# Designing a minibinder against a Rieske protein

Our target is the Rieske 2Fe-2S domain-containing protein from *Sulfuracidifex metallicus*.

Target sequence: MSHPKVIKVKGFSVITLEKNDKIYAWYSGCPHKRRPLDEAEIDGDTVICPFHGAVFSLITGDMLKPPQSKTPCEGCKLIRVNLEGEPTFEIDPFPVSLPHRK

Starting binder sequence: SPPPGWTPEDVKRDFYNRMMRLYNGASDEARRYVDNIYRRAMAHINRKGYKSAREAYAYVARVLALMEIIIAEIDGQ

The predicted pose of the binder on its target:
Amino acid sequence: MSHPKVIKVKGFSVITLEKNDKIYAWYSGCPHKRRPLDEAEIDGDTVICPFHGAVFSLITGDMLKPPQSKTPCEGCKLIRVNLEGEPTFEIDPFPVSLPHRK
Amino acid sequence: SPPPGWTPEDVKRDFYNRMMRLYNGASDEARRYVDNIYRRAMAHINRKGYKSAREAYAYVARVLALMEIIIAEIDGQ
Repeated sequence: MSHPKVIKVKGFSVITLEKNDKIYAWYSGCPHKRRPLDEAEIDGDTVICPFHGAVFSLITGDMLKPPQSKTPCEGCKLIRVNLEGEPTFEIDPFPVSLPHRK
Repeated sequence: SPPPGWTPEDVKRDFYNRMMRLYNGASDEARRYVDNIYRRAMAHINRKGYKSAREAYAYVARVLALMEIIIAEIDGQ
């Protein structure tokens, strides 16, 4: 079992979690206001956005605790990254290749 | 949540308008991604036939968020 960590994939920050022989990978940006999660607190299998306290699962990407903000979080889910082969953002129902970051 | 009384068709119209705002502000390289993502997302919405504006709006919000991420990364914003 490995602790979650942030890596660079084509220049994008990606939070990875290895658990039960599976790798879960997520774009390292809070869906609420697209704030970076690179230095966010990790608590078990969750990440805590440091800006408004929203909590997300690193297994499912789902929001477990809403932000403490007057601005609601619409469509509030982490964006999954598939690291098998060429890296992609996974948006239902189609993958999107990660562009090379300048 | 979408504005009260919105239908899935209202969501699709809003999606187009918000997509175009992103597109018009983006570089040629980023525009190719936005265009490709938009067309594939609209094909999905049309095939899915969302009965709820709330569900359609949540999907659209996630797609627009991805477009914004890609534009920011390509264009260095």

Every structure and binding outcome we discuss is predicted by a computational model, and none has been measured.

## The third helix and the N-terminal loop

We begin in the binder's third helix with Tyr59 to Phe, and predicted affinity decreases. Tyrosine rests against the target's Asp92 and hydrogen-bonds to its backbone. Phenylalanine lacks the hydroxyl and only grazes that loop, while binder Val63 loses touch with target Ile91. The hydroxyl probably helps seat this stretch of helix, and we keep it.

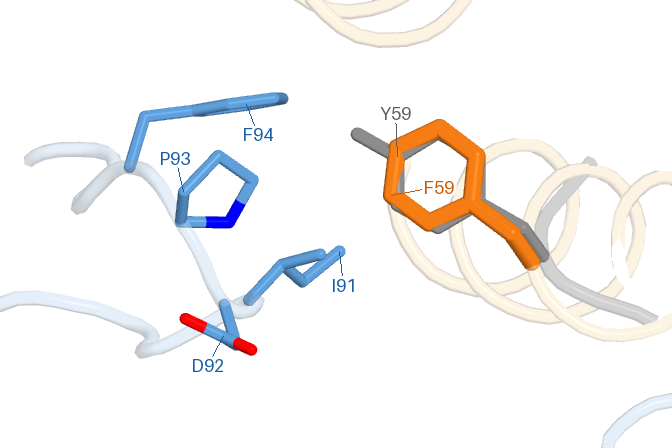
Tyr59 to Phe beside target Ile91, Asp92, Pro93 and Phe94, with the old side chain gray, the new one orange and the target's residues blue. These views use one predicted model apiece and draw its polar contacts as dashes; the description keeps to bonds found in a majority of the models.

Pro4 to Glu leaves predicted affinity about where it was. We are in the binder's N-terminal loop, where neither residue makes lasting contact with the target. The starting design remains the running best.

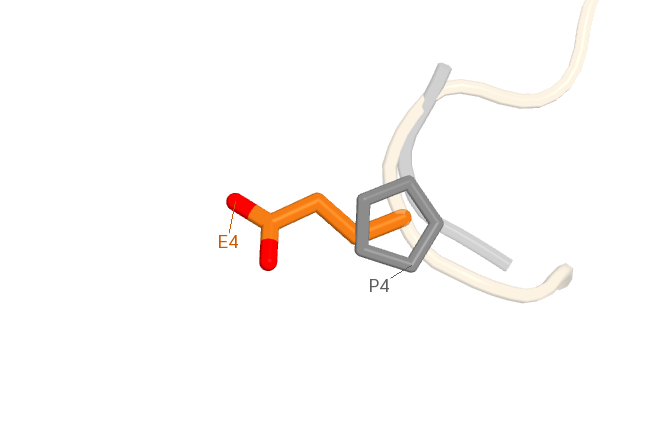
Pro4 to Glu, with no target residue near enough to be drawn.

Back in the third helix, Tyr57 to Phe is computed to be neutral. Tyrosine only brushes the target's Glu74, and phenylalanine settles against it to no evident benefit. Unlike the hydroxyl at 59, this one seems dispensable, but we carry forward only variants that improve on the running best.

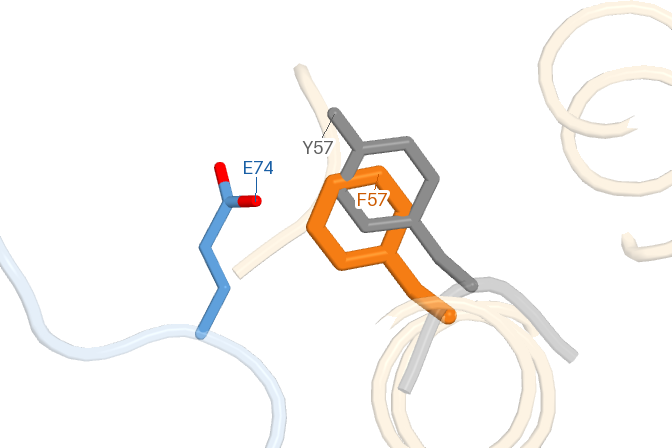
Tyr57 to Phe beside target Glu74.

With Leu66 to Tyr, we expect a weaker binder. Leucine sits in a hydrophobic patch formed by the target's Ile79, Phe89, Ile91 and Val96. Tyrosine gains a hydrogen bond to the backbone of target Glu90 but gives up Phe89 and Val96, and binder Val63 again parts from Ile91. The new bond apparently cannot pay for the poorer fit, so leucine stays.

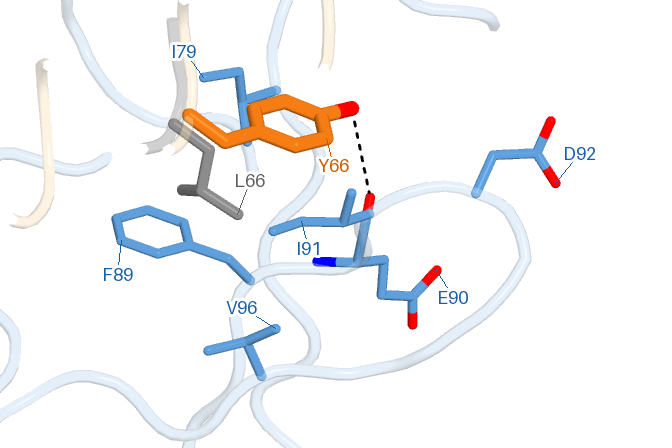
Leu66 to Tyr among target Ile79, Phe89, Glu90, Ile91 and Val96.

## The far end of the third helix

Now take Glu68 to Arg together with Glu73 to Arg: predicted affinity decreases sharply. The glutamates form salt bridges with the target's Arg34 and Arg101, respectively. With both charges reversed, the binder can no longer be placed with confidence. Repulsion is a likely reason, though we cannot divide the blame between the changes, and neither is kept.

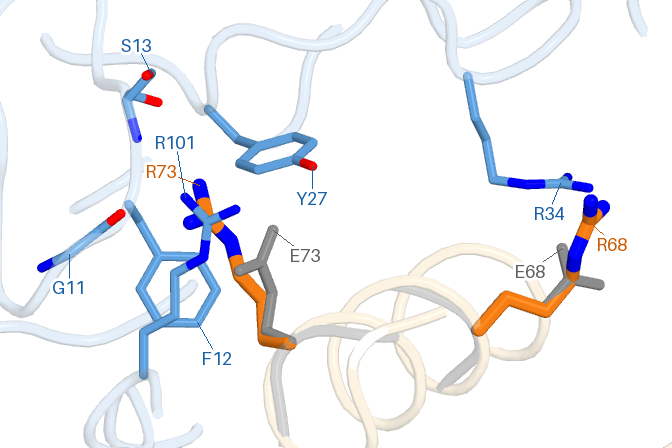
Glu68 to Arg and Glu73 to Arg, laid onto the earlier design's pose near target Phe12, Tyr27, Arg34 and Arg101.

Pairing Arg40 to Gln with Ile69 to Met makes little difference to predicted affinity. In the binder's second helix, Gln40 still touches target Phe94 but loses arginine's hydrogen bond to the backbone of Pro95. Met69 keeps target Tyr27 and also reaches Ile79 and Phe89, while binder Glu73 gains contact with Tyr27 and a backbone hydrogen bond to target Arg101. Gains and losses may cancel, or each may matter little. We set the pair aside.

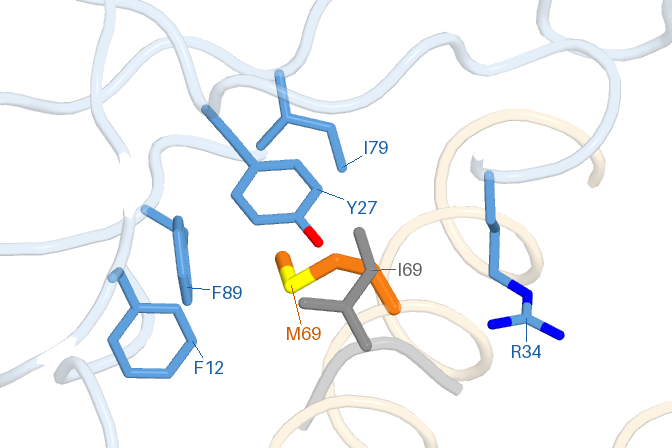
Ile69 to Met near target Phe12, Tyr27, Ile79 and Phe89.

## The second helix and the target's Phe94

Ala41 to Trp is computed to be strongly unfavorable. Alanine's methyl group lies directly against the target's Phe94, and with tryptophan there is no reliable bound arrangement. We can infer that the bulky indole overfills the space.

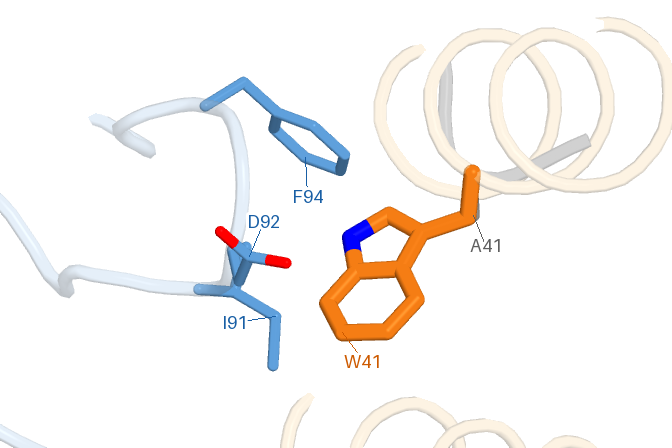
Ala41 to Trp, superimposed on the earlier design's pose beside target Ile91, Asp92 and Phe94.

One turn away, Ile37 to Asp is expected to give a much weaker binder. Isoleucine covers the target's Phe94 and Val96, whereas the aspartate variant finds no convincing position. Burying a carboxylate against those nonpolar side chains would strip away its water and offer no partner in return.

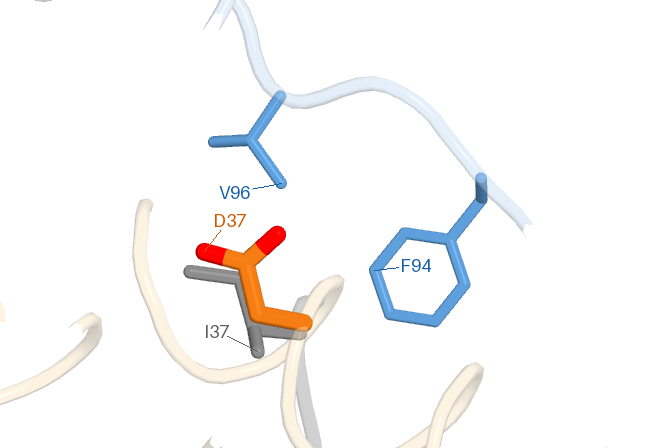
Ile37 to Asp, laid onto the earlier design's pose beside target Phe94 and Val96.

Predicted affinity also decreases steeply when we combine Ala41 to Glu with Ile74 to Thr. Ala41 meets target Phe94, and Ile74, in the third helix, meets target Pro99. Both changes put polar groups at nonpolar contacts, and either could explain why the binder's placement becomes uncertain. Our running best is still the starting design.

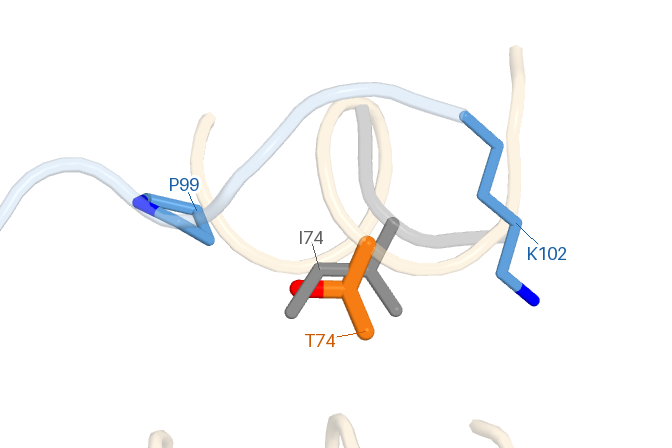
Ile74 to Thr, superimposed on the earlier design's pose near target Pro99 and Lys102.

## Around the target's Tyr27 and C-terminal tail

Next comes Ala65 to Trp, and predicted affinity increases greatly. This alanine in the third helix has no steady partner. Tryptophan spreads across the target's Tyr27, Gly29, Cys30, Pro31, Arg34 and Ile79. Meanwhile, binder Arg62 gains hydrogen bonds to the backbone of target Lys77 and Leu78, and binder Ile69 picks up target Phe12.

Compare this with position 41, where alanine already touches the target. Here it seems to face an unfilled space, in which a broad ring can bury fresh surface. This variant becomes the running best.

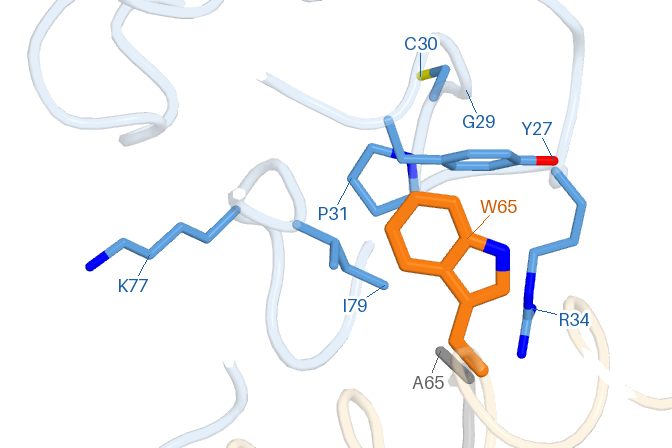
Ala65 to Trp with target Tyr27, Gly29, Cys30, Pro31, Arg34 and Ile79.

On that background, Glu73 to Gly is computed to be favorable. By now the glutamate leans on target Phe12 without a steady salt bridge to Arg101. Glycine instead makes a backbone-to-backbone hydrogen bond with target Lys102, which also forms a salt bridge with binder Glu29. The binder's Tyr33 and Ile69 gain contact with the target's Val96 and Phe89, respectively. Removing a side chain may let the target's tail settle closer. Gly73 joins Trp65 in the running best.

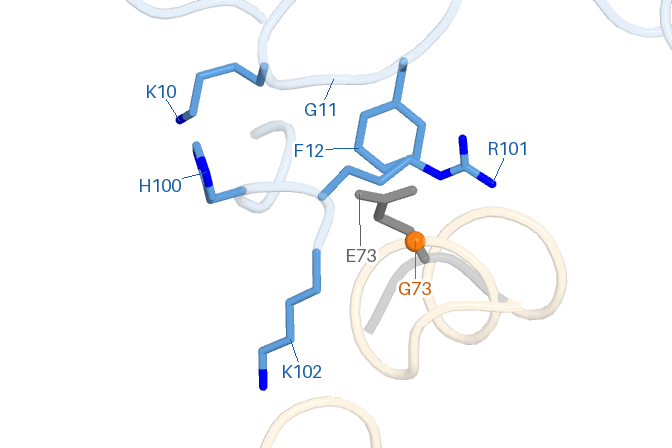
Glu73 to Gly near target Phe12, His100, Arg101 and Lys102.

With Tyr33 to Trp, in the second helix, we expect a binder of similar strength. Both rings lie against the target's Val96 and Pro99, and tryptophan adds Ser97. Tyrosine seems to cover the useful surface already, and it stays.

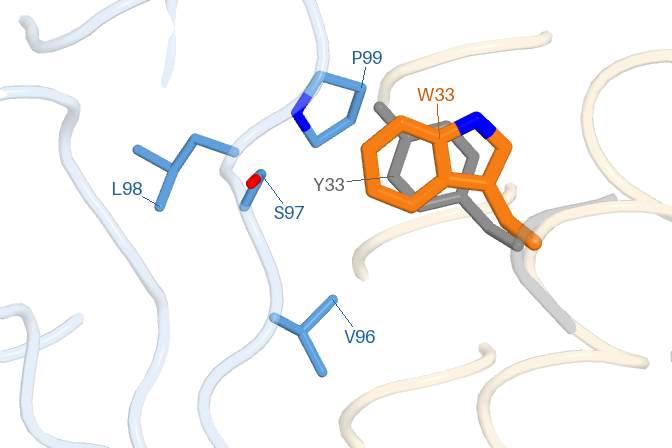
Tyr33 to Trp alongside target Val96, Ser97, Leu98 and Pro99.

## The helices facing the target's Lys77, Ile91 and Phe94

Arg62 to Leu, made with Gly73 to Leu, brings a large decrease in predicted affinity. Leu62 touches the target's Lys77 and Ile91 but cannot supply arginine's hydrogen bonds to the target backbone. Leu73 trades the bond with target Lys102 for contact with Phe12, Phe89 and Pro99. The binder also loses the Glu29 salt bridge, Tyr33's contact with target Val96 and Ser1's hydrogen bond to target Glu74. The added hydrophobic contact apparently fails to compensate, and we discard the pair.

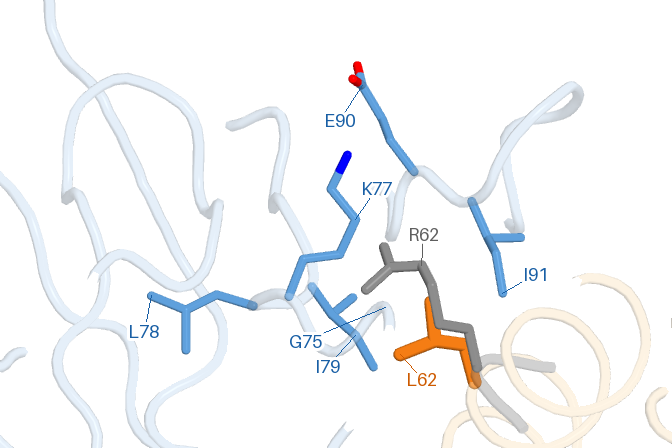
Arg62 to Leu near target Gly75, Lys77, Leu78 and Ile91.

Arg62 to His on its own leaves predicted affinity essentially unchanged. Histidine keeps contact with target Lys77 and the hydrogen bond to Leu78's backbone. It gives up the bond to Lys77 and exchanges target Gly75 for Ile79. So a positive charge does not look essential here, although the running best retains arginine.

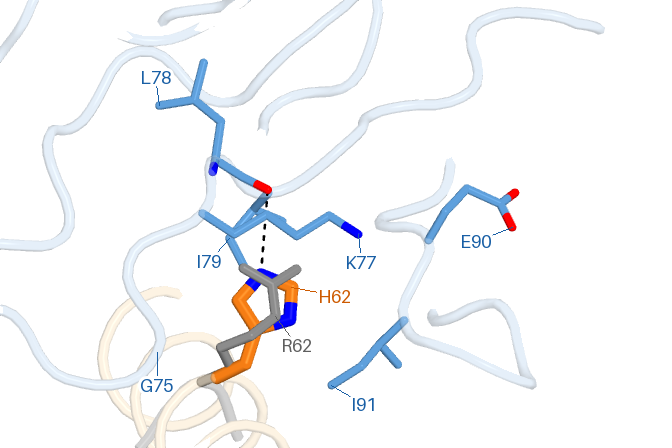
Arg62 to His beside target Gly75, Lys77, Leu78 and Ile79.

Together, Leu66 to Phe and Gly73 to Glu are computed to be highly unfavorable, and neither is kept. Phenylalanine meets the same hydrophobic patch as leucine. Glutamate touches target Phe12 and Arg101, but the backbone bond to Lys102 disappears. So do the binder's Glu29 salt bridge and the contacts its Tyr33 and Val63 make with target Val96 and Ile91.

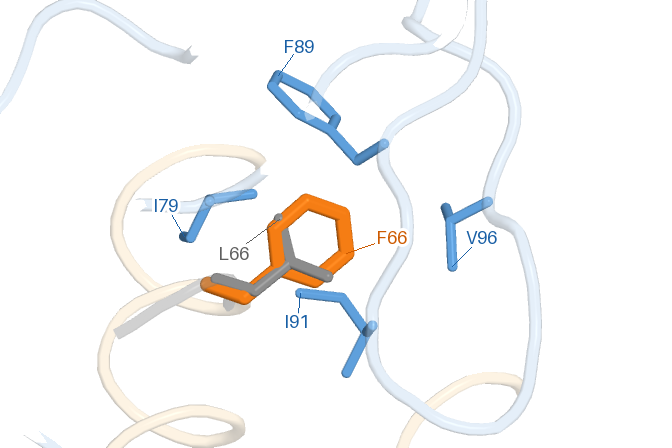
Leu66 to Phe in the paired variant, with target Ile79, Phe89, Ile91 and Val96.

What about Leu66 to Phe alone? Predicted affinity decreases, though less severely, suggesting that Glu73 adds to the pair's loss. Position 66 keeps its partners, yet the binder's Glu29, Val63 and Ile69 lose the target's Lys102, Ile91 and Phe89, respectively. As with tyrosine, a rigid ring here may disturb the fit elsewhere. We keep leucine.

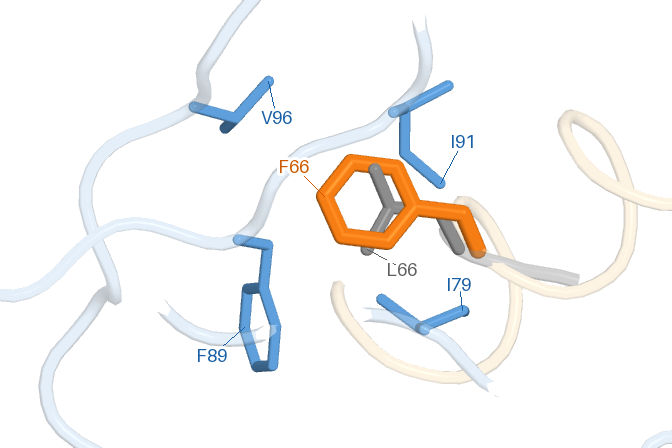
Leu66 to Phe alone, with target Ile79, Phe89, Ile91 and Val96.

Ala58 to Val is computed to be about neutral. Valine rests on target Gly75, which alanine hardly reaches, and binder Ser1 gains a hydrogen bond to target Glu74. However, the binder's Tyr57 and Ala61 come away from Glu74, and its Arg62 from Gly75. This looks like an even trade, and we pass it over.

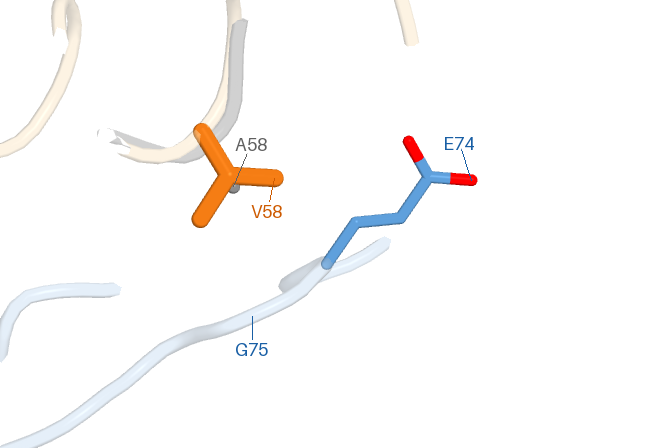
Ala58 to Val beside target Glu74 and Gly75.

With Val63 to Arg, we expect a far weaker binder. Valine makes a compact nonpolar contact with target Ile91, and the arginine variant yields no trustworthy complex. Its length, its charge or both are probably hard to accommodate, so valine stays.

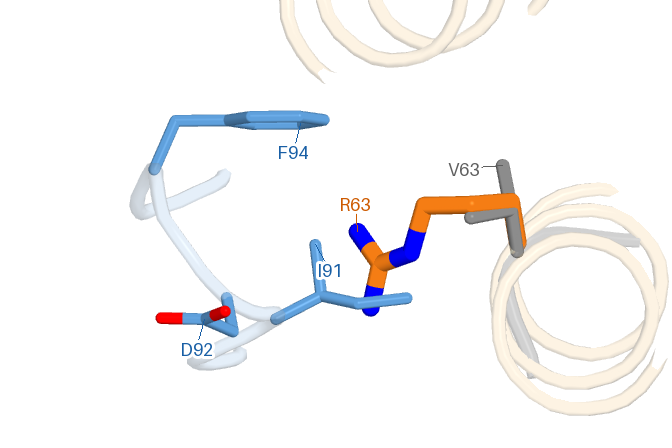
Val63 to Arg, laid onto the earlier design's pose near target Ile91, Asp92 and Phe94.

When Ala41 to Leu is combined with Arg62 to His, predicted affinity increases, and we keep both. Leu41, like alanine, lies against target Phe94, while His62 touches target Lys77 and Ile79 without arginine's hydrogen bonds. Binder His44 gains a hydrogen bond to target Asp92, and binder Tyr33 swaps contact with target Val96 for a bond to Ser97's backbone. The binder's Arg40 and Val63 lose their links to target Pro95 and Ile91.

Because His62 alone is computed to be neutral, the gain points to Leu41, by itself or in concert with histidine. Leucine may cover Phe94 more fully than alanine, without tryptophan's bulk or glutamate's charge.

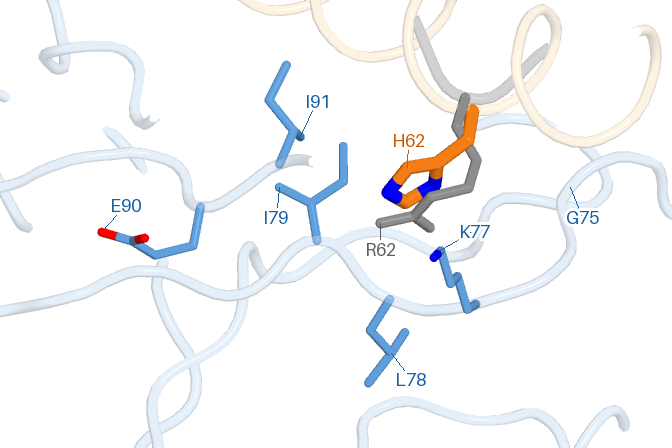
Arg62 to His in the paired variant, near target Lys77, Leu78 and Ile79.

## The whole interface

The best design overall carries Ala41 to Leu, Arg62 to His, Ala65 to Trp and Glu73 to Gly. It is expected to be a much stronger binder than the starting design, and its interface is predicted with confidence.

Final binder sequence: SPPPGWTPEDVKRDFYNRMMRLYNGASDEARRYVDNIYRRLMAHINRKGYKSAREAYAYVAHVLWLMEIIIAGIDGQ

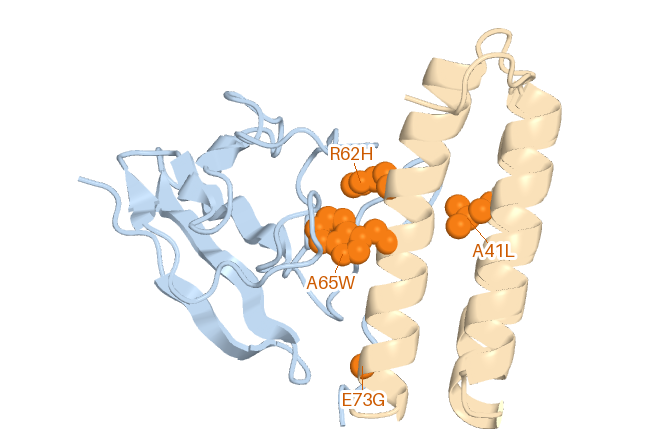
The final complex, with the target pale blue, the binder pale orange and the side chains that differ from the start as orange spheres.

So what does this target want? The predictions favor a hydrophobic binder face with carefully sized side chains. On the third helix, that means a broad aromatic ring at 65, leucine in preference to an aromatic at 66, and valine over arginine at 63. The isoleucines at 69, 70 and 74 extend this face. On the second helix, medium-sized nonpolar residues at 37 and 41 suit the target's Phe94.

Around that core, the predictions favor keeping the binder's Tyr59 hydroxyl for the backbone of target Asp92, and glycine at 73 beside the target's tail. Binder position 62 accepts arginine or histidine, and Glu68 complements the target's Arg34.

They argue against tryptophan at 41 and against burying charge at 37 or 63. Paired changes also warn against arginines at 68 and 73, polar residues at 41 and 74, and leucines at 62 and 73, though there we cannot say which change does the harm.